A proline set within a helix, where it makes a small nonpolar bump among methionine, isoleucine and valine side chains, marks this site. The target is a Gammaproteobacteria protein containing a histidine kinase dimerization/phospho-acceptor domain, and the binder is an 84-residue, three-helix minibinder.

Target sequence: LMNGWIDITERERLARQLREAMRQADEANRAKSVFLATMSHEIRTPMNAVIGILELVLQRLAPEQRERAALEVACEAAGSLQLLIGDILDVAKIESGHLTLTPERVRLRHVVESVRRMFEGLARQKGLRLVV

Starting binder: MSEKIEKSIEKLFKSKKSALKAPAKTNDEKEQKKLAKEWKKVKKEAEELLDEAAGEEDDDDIVEKALSILIKEAKMLKPLKKLS

The two are predicted to dock like this:
């Protein structure tokens, strides 16, 4: 007679509570996904702008200027930060089911941009086929 | 450009390293709204800097401001990782 511990009304109440908890969890997960998708644009725009500004200044520095090495390190750090932010956002989107990613493409772009930055300021007329 | 920029670069690397150690995810709606508000401020600062860079502002000032924005972005990695 242990089988009668929970009456039918109590089981229905527990089932409703479980279904509501699952619905709230699904809604919270959906809200997180919408937030991350929206934030991707809001984060990438200022990152691109700041990196572009640093690259413009680097292009204007004379090759022998003392500050050039430090600014090159700053540009590399900015690019690395952009990739790190992108990786964090991309992982969140994959876990939420919002986006299928090609992480290889993102990292390749960073490498190509790093090489391009190194050559644009110094050896532009010898850059035969650096466009990838 | 020298000492201030080097210090700003050090802060940038330190902020990046700290974010990699960030604790596990959280799904706090309050944290989401706080992060969105802070990123809006950063976006506005970056837009203002872009306008200044198009003008006649000194390159040293432009770089200092750009690094300051990057440091702010790096500091926001930790709360961003918690949400992911």
């Amino acid at each position: 007679l242990m089988n009668g511990w929970i009456d039918i009304t109590e089981r229905e109440r527990l089932a409703r509570q479980l279904r509501e908890a699952m619905r709230q969890a699904d809604e919270a997960n959906r809200a997180k996904s919408v937030f991350l998708a929206t934030m991707s644009h809001e984060i990438r725009t200022p990152m691109n702008a700041v990196i572009g500004i640093l690259e413009l200044v680097l292009q204007r520095l004379a090759p022998e200027q003392r500050e050039r090495a430090a600014l090159e390190v700053a540009c590399e750090a900015a690019g690395s930060l952009q990739l790190l932010i992108g990786d964090i956002l991309d992982v969140a989107k994959i876990e939420s089911g919002h986006l299928t990613l090609t992480p290889e493409r993102v990292r390749l772009r960073h490498v190509v941009e790093s090489v391009r930055r190194m050559f644009e300021g110094l050896a532009r007329q010898k850059g035969l086929r650096l466009v990838v | 450009m020298s000492e201030k920029i080097e210090k700003s670069i050090e802060k940038l690397f330190k902020s990046k390293k700290s974010a990699l150690k960030a604790p596990a995810k959280t799904n706090d709606e309050k944290e989401q709204k706080k992060l969105a508000k802070e990123w809006k401020k950063v976006k506005k600062e970056a837009e203002e800097l872009l306008d200044e860079a198009a003008g006649e502002e000194d390159d040293d000032d432009i770089v200092e401001k750009a690094l300051s924005i990057l440091i702010k972005e790096a500091k926001m990695l930790k709360p961003l990782k918690k949400l992911s």

All structures and binding effects here come from computation rather than measurement. The proline is target Pro46, and binder helix 2 runs across it on the way from target Phe35 to Ile53. Helix 1 lies along target Ala70 to Leu84, while helix 3 meets both stretches. Replacements are always in the binder, and each mutant is built from and compared with the reference, the best design so far, initially the starting binder.

The computed result for p.Leu50Val + p.Val63Phe + p.Leu80Asn + p.Leu83Arg is much weaker binding. No reliable complex emerges. In the reference, binder Val63 sits against target Leu54, Val57 and Leu71, and binder Leu80 against target Ile43, Ile88 and Leu89. A ring may crowd the first spot and an amide may suit the second poorly, but the changes at binder 50 and 83 could also contribute.

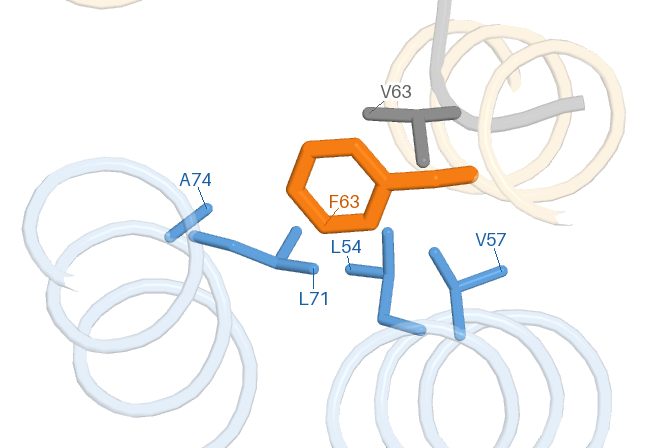
Replacement p.Val63Phe is overlaid on the reference pose near target Leu54, Val57 and Leu71, with the old side chain gray, the new one orange and target residues blue. Each close-up shows one of several predicted models, with close polar atoms joined by dashes; the description keeps to bonds found in a majority of the models.

For p.Lys16Glu + p.Lys25His + p.Gln32Arg + p.Trp39His, the prediction is essentially no change. Binder His39 keeps tryptophan's contacts with target Met39, Ile43 and Pro46, gives up Ile85 and hydrogen-bonds to the backbone of target Glu42. Binder position 25 loses its salt bridge to target Glu95, while binder Glu16 and Arg32 stay in contact. Gains and losses may cancel.

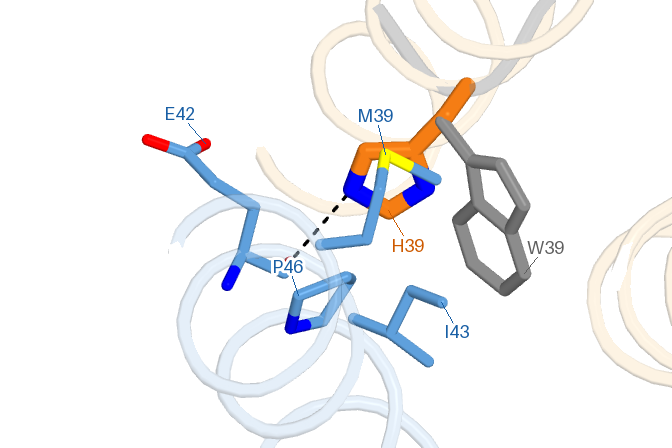
Replacement p.Trp39His is shown in the new pose with target Met39, Glu42, Ile43 and Pro46.

The sequence containing p.Lys25Tyr + p.Leu50Phe + p.Ala66Tyr + p.Glu73Trp is predicted to bind far more loosely. Its placement is uncertain, so only the old contacts can guide us. Binder Leu50, Ala66 and Glu73 lie against target Ile53, Leu54 and Met47, respectively, and large rings there could hold the helices apart. Binder Tyr25 also cannot form lysine's salt bridge.

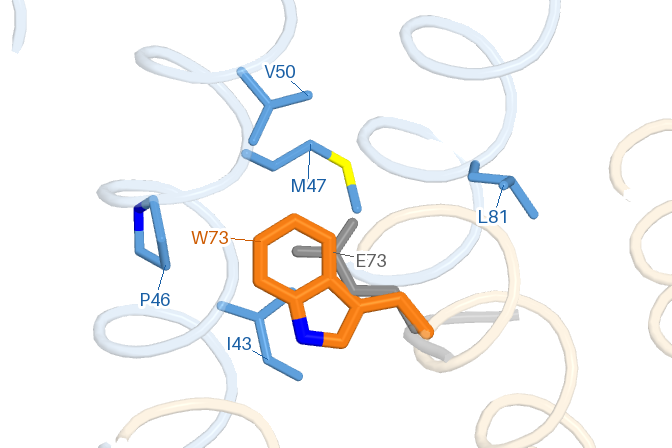
Replacement p.Glu73Trp is shown near target Ile43, Pro46 and Met47.

With p.Asn27Ser + p.Lys43Glu + p.Ser84Ala, the modelled binder is looser than the reference. Binder Glu43 still touches target Pro46, but the charge reversal removes the salt bridge to target Glu42 and may introduce repulsion. Binder Ala84 keeps its backbone hydrogen bond to target Lys32 while losing target Ala92. Binder position 27 is marginal before and after.

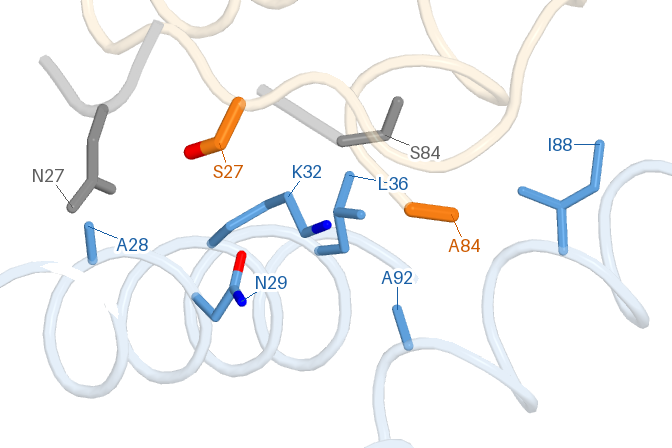
Replacements p.Ser84Ala and p.Asn27Ser are shown near target Ala28, Lys32 and Ala92.

Computed binding for p.Lys16Glu + p.Leu70Ala + p.Ser84Gly is about unaltered. Shortening binder Leu70 gives up most of its contact with target Met47, Val50 and Ala78, and binder Gly84 loses target Ala92. Binder Glu16 keeps the hydrogen bond to target Ser80 and adds contact with Leu81. New contacts elsewhere, including binder Phe13 with target Phe119, may compensate.

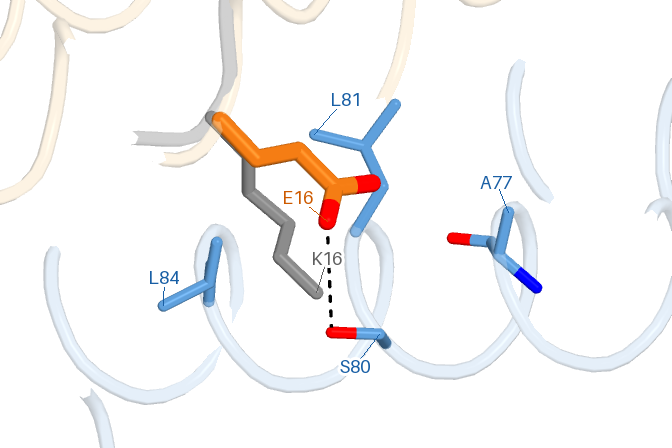
Replacement p.Lys16Glu is shown in the new pose with target Ser80, Leu81 and Leu84.

The prediction for p.Asp59Ile + p.Glu73Arg is a large loss. The model cannot settle on a complex. Binder Asp59, at the start of helix 3, normally pairs with target Arg60, which isoleucine cannot do. Binder Arg73 would bring a long, positive side chain to nonpolar target Met47. Either could be responsible.

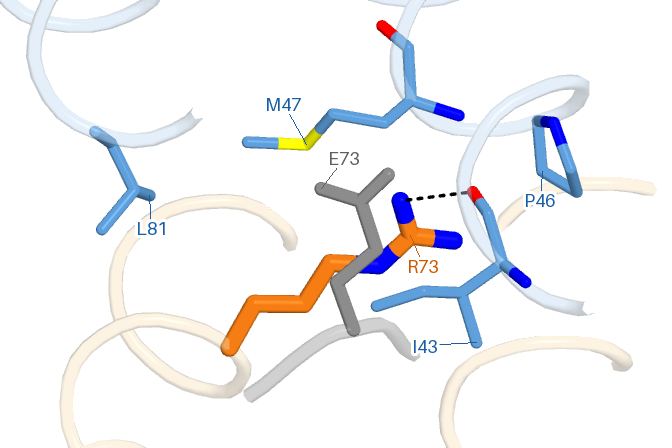
Replacement p.Glu73Arg is shown near target Ile43, Pro46 and Met47.

The mutant carrying p.Lys43Leu + p.Ala46Pro + p.Leu49Glu + p.Leu50Met is expected to bind much more loosely. It has no dependable pose. All these positions lie in helix 2, along target Glu42, Pro46 and Ile53. Proline lacks the backbone NH needed for helical hydrogen bonding and may distort the helix, while binder Glu49 would put charge against target Ile53.

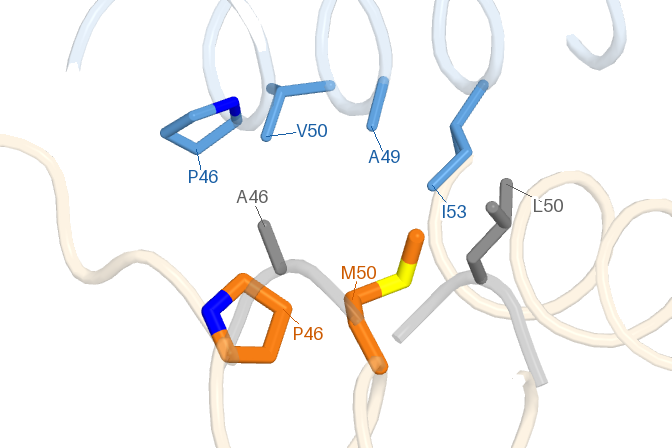
Replacements p.Leu50Met and p.Ala46Pro are overlaid on the reference pose near target Pro46, Ala49 and Ile53.

With p.Lys16Ser + p.Asn27Phe, the binder is predicted to be looser than the reference. Binder position 16 exchanges its hydrogen bond to target Ser80 and contact with Leu84 for a contact with Met118. Binder Phe27, in the loop after helix 1, only grazes target Phe35, so in this pose its ring apparently offers little in return.

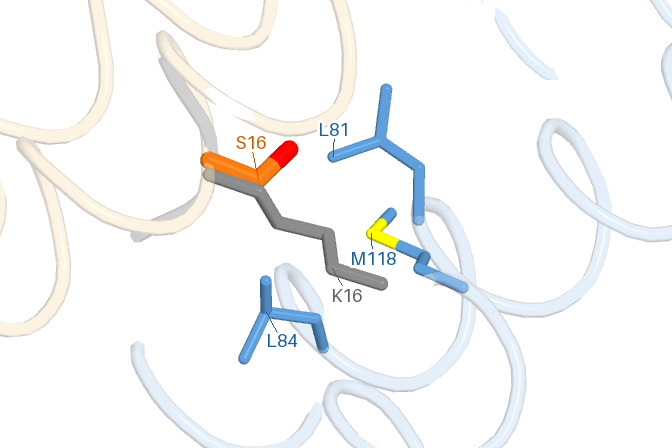
Replacement p.Lys16Ser is shown in the new pose with target Leu81, Leu84 and Met118.

Computed for p.Leu50Arg + p.Leu67Ile is roughly unchanged binding. The pose shifts, and binder Arg50 merely brushes target Ile53, where leucine was in firm contact. Binder position 67 stays at the fringe of target Ala74. Leucine at binder 50 therefore seems dispensable, perhaps because arginine can direct its charge toward solvent.

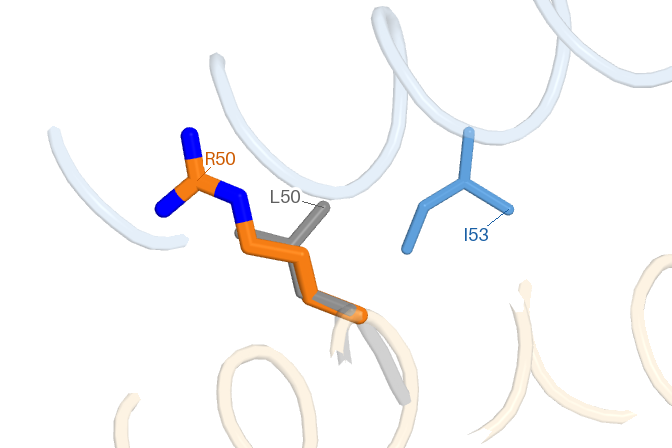
Replacement p.Leu50Arg is shown in the new pose beside target Ile53.

For p.Gln32Leu + p.Trp39Leu + p.Leu50Met + p.Leu77Phe, the predicted effect is a loss. The binder docks differently. Its Leu39 retains target Ile43 and Pro46 but trades Met39 and Ile85 for Met47, and its Met50 moves from target Ile53 to Leu56 and Val57. Binder Leu32 and Phe77 also find nonpolar partners, so the contacts alone do not explain the decline.

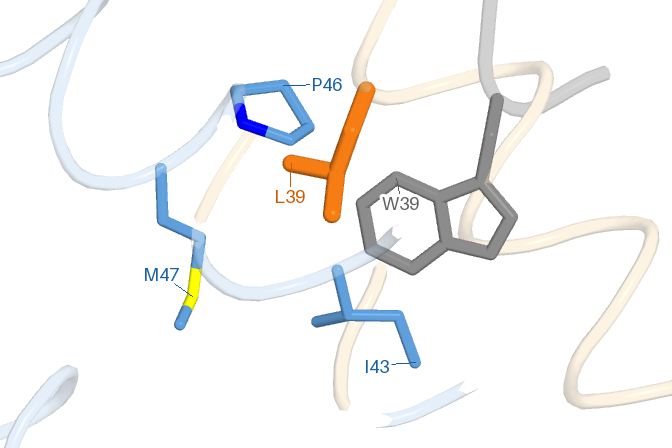
Replacement p.Trp39Leu is shown in the new pose with target Ile43, Pro46 and Met47.

The sequence with p.Leu12Ala + p.Lys16Phe + p.Leu80Ala is modelled as binding far more loosely. No trustworthy pose is found. The alanines remove nonpolar bulk from binder 12, against target Ala77, and from binder 80, against target Ile43, Ile88 and Leu89, plausibly leaving gaps. Binder Phe16 cannot offer lysine's hydrogen bond to target Ser80.

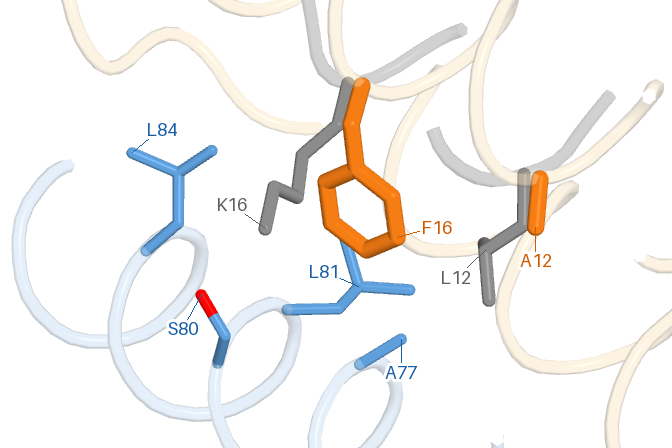
Replacements p.Lys16Phe and p.Leu12Ala are overlaid on the reference pose near target Ala77, Ser80 and Leu84.

Given p.Phe13Glu + p.Lys16Ala + p.Ala46Trp + p.Glu73Gln, the binder is predicted to be much looser than the reference. The pose shifts, and binder position 13 leaves target Val73 and Ala77 for Phe119. Binder Ala16 and Gln73 make only glancing contacts. Binder Trp46 touches target Pro46 and Ala49, but its bulk may displace helix 2, where binder Lys43 loses its salt bridge.

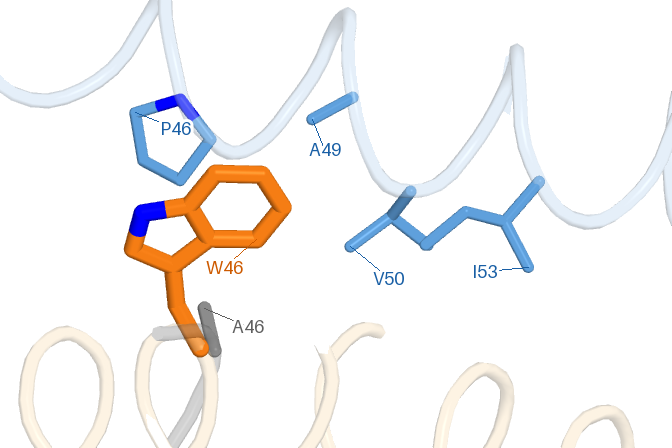
Replacement p.Ala46Trp is shown in the new pose near target Pro46 and Ala49.

The computation for p.Leu12Pro + p.Ile62Thr + p.Ala66Ser + p.Glu73Arg gives much weaker binding. The complex is too uncertain to inspect. Proline could disrupt helix 1 where it meets target Ala77. In helix 3, the other replacements bring polar or charged groups toward target Ile53, Leu54 and Met47, which offer little to repay the cost of shedding water.

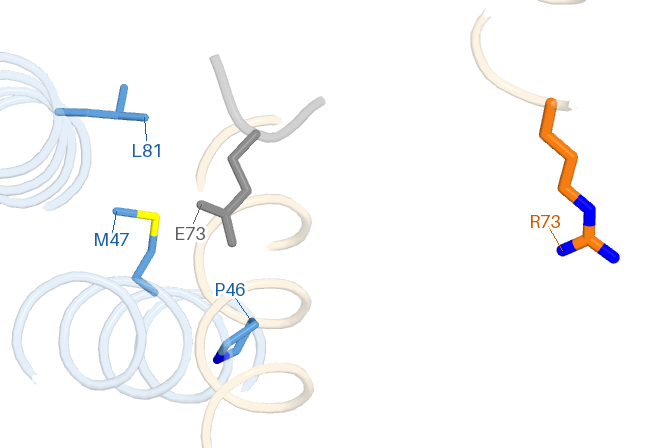
Replacement p.Glu73Arg is overlaid on the reference pose near target Pro46, Met47 and Leu81.

The prediction for p.Gln32Met + p.Trp39Tyr + p.Ala46Glu + p.Glu73Leu is a gain. In a shifted pose, binder Leu73 extends from target Met47 to Ile43 and Pro46, putting hydrocarbon where there was a charge. Binder Tyr39 retains target Met39, Ile43 and Pro46 and hydrogen-bonds to both the side chain and backbone of Glu42, although binder Lys43 loses its salt bridge there. Binder Met32 adds target Lys32, and binder Glu46 adds target Ala49. No replacement can claim the gain alone, and all are carried into the new reference.

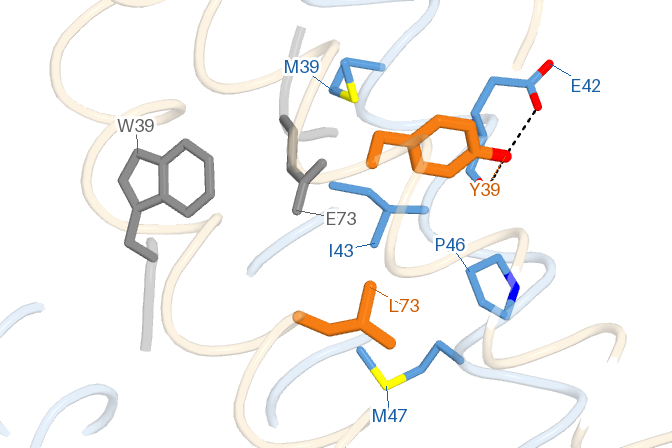
Replacements p.Trp39Tyr and p.Glu73Leu are shown in the new pose with target Glu42, Ile43, Pro46 and Met47.

The mutant containing p.Leu20Asn + p.Asn27Phe + p.Ile69Ala is expected to bind far more loosely. Binder Ala69 hardly reaches target Val50, which isoleucine covered, and binder Asn20 loses leucine's contact with target Ala21. Binder Phe27 finds no stable partner, and binder Val42 comes off target Pro46. Thinner nonpolar packing is a plausible cause.

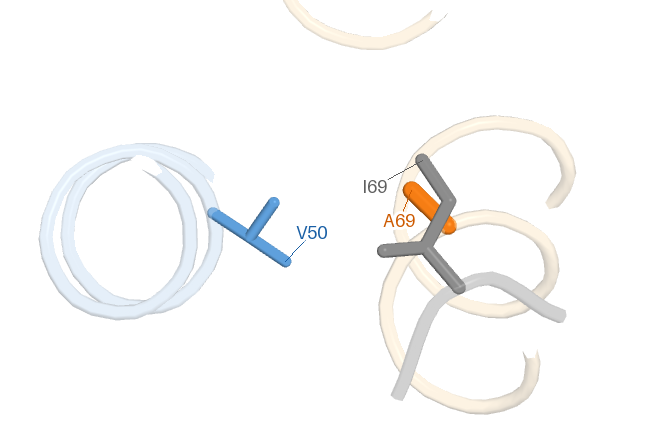
Replacement p.Ile69Ala is shown beside target Val50.

With p.Asp60Asn + p.Leu83Met, the binder is predicted to be about as tight as the reference. Binder Met83 preserves the backbone hydrogen bond to target Lys32 and the contacts with Phe35 and Leu36, as expected of a similarly sized nonpolar residue. Binder position 60 only skims target Lys126 either way.

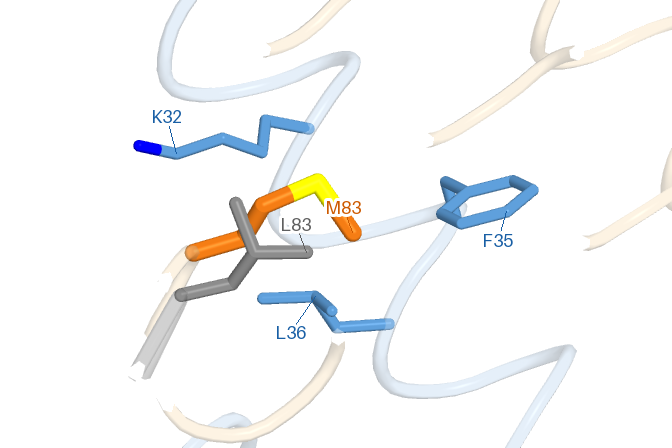
Replacement p.Leu83Met is shown with target Lys32, Phe35 and Leu36.

Computed for p.Lys16Ser + p.Asn27Phe + p.Glu56Gly is tighter binding. None of these positions has a stable target contact in the reference. After a shift in pose, binder Ser16 meets target Leu81, binder Phe27 meets target Lys32, and binder Ile9 and Leu12 gain contact with target Ala74. Binder Gly56 makes no steady contact but may relax its loop. The same serine and phenylalanine weakened predicted binding in the starting design, so their effect appears to depend on context. This mutant becomes the reference.

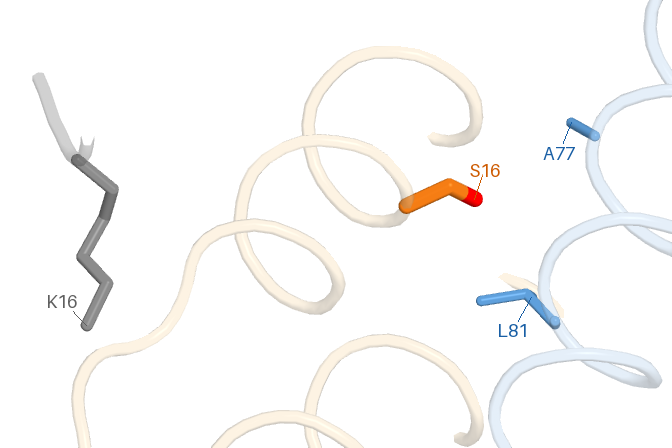
Replacement p.Lys16Ser is shown in the new pose near target Ala77 and Leu81.

For p.Glu6Asp + p.Ala36Lys + p.Ala66Tyr + p.Leu73Asp, the predicted effect is a large loss. No convincing complex forms. Binder Asp73 would place a charge against target Ile43, Pro46 and Met47, and binder Tyr66 may crowd target Leu54. Binder positions 6 and 36 have little contact to lose, though their replacements cannot be cleared of blame.

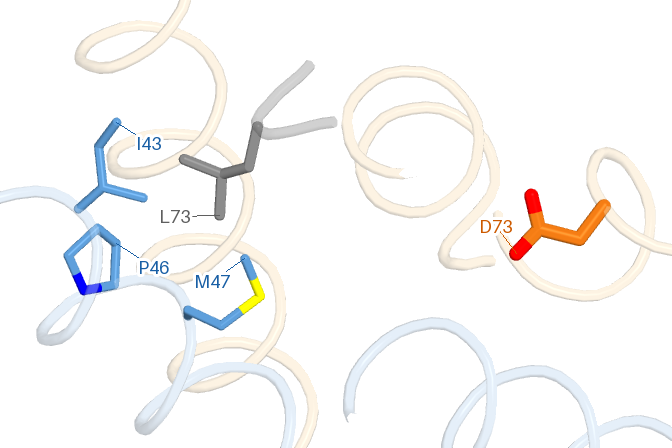
Replacement p.Leu73Asp is overlaid on the reference pose near target Ile43, Pro46 and Met47.

The sequence containing p.Phe13Val + p.Ala36Phe is predicted to bind more tightly. Binder Phe36 reaches target Leu108, Arg109 and Val112, where alanine had no lasting contact. Nearby, binder Met32 gains target Val112 and Arg116, and binder Phe27 gains target Val115. Binder position 13 remains marginal near target Ala77. The new patch is the likelier explanation, although the replacements are not tested separately. Both are kept.

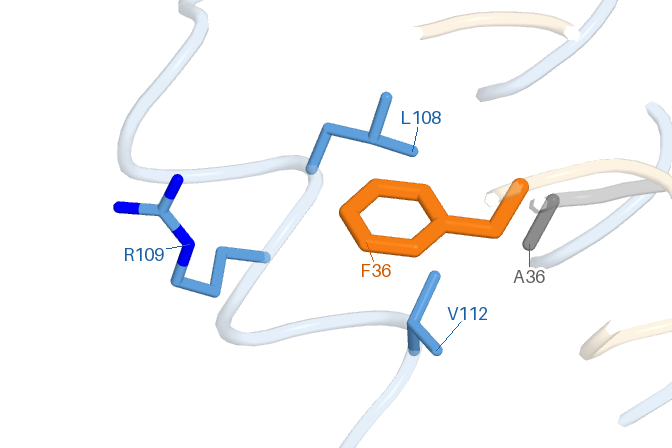
Replacement p.Ala36Phe is shown with target Leu108, Arg109 and Val112.

That mutant is the best design overall, with a confidently modelled interface and far better predicted binding than the start. It carries p.Phe13Val + p.Lys16Ser + p.Asn27Phe + p.Gln32Met + p.Ala36Phe + p.Trp39Tyr + p.Ala46Glu + p.Glu56Gly + p.Glu73Leu.

Final binder: MSEKIEKSIEKLVKSSKSALKAPAKTFDEKEMKKLFKEYKKVKKEEEELLDEAAGGEDDDDIVEKALSILIKLAKMLKPLKKLS

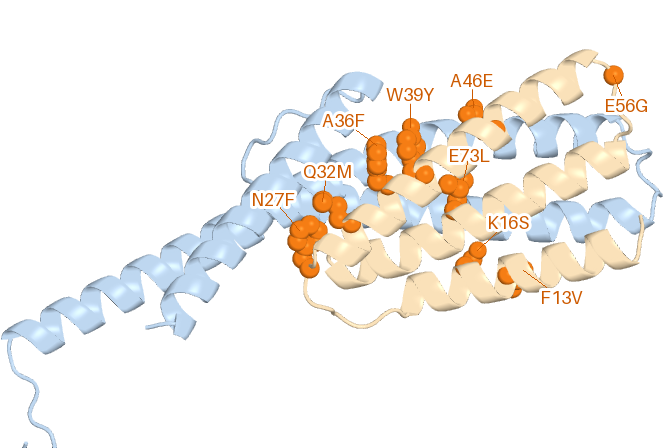
The whole final complex is shown with the target pale blue, the binder pale orange and side chains that differ from the start as orange spheres.

For this target, the predictions favor a broad nonpolar face. Around target Ile43, Pro46 and Met47, they favor leucine at binder 73, with tyrosine at binder 39 to cover target Met39 and hydrogen-bond to Glu42. Phenylalanines at binder 27 and 36, with methionine at 32, extend the interface from target Phe35 to the helix bearing Leu108, Val112 and Val115.

The favored design also keeps its original aliphatic supports: binder Ile9 and Leu12 at target Ala74, binder Val63 and the small Ala66 at target Leu54, binder Ile69 at target Val50, binder Leu77 at target Leu81 and Ile85, and binder Leu80 at target Phe35 and Leu36. Binder Asp59 supplies a salt bridge to target Arg60. Binder positions 16, 50 and 83 seem more accommodating.

The predictions argue against prolines within the binder's helices, large rings at binder 63 or 66, arginine, aspartate or tryptophan at 73, and shorter side chains at 12, 69 or 80. Each warning comes from mutants with several replacements, so it is an inference about that position, and whether any of these designs really binds remains unknown.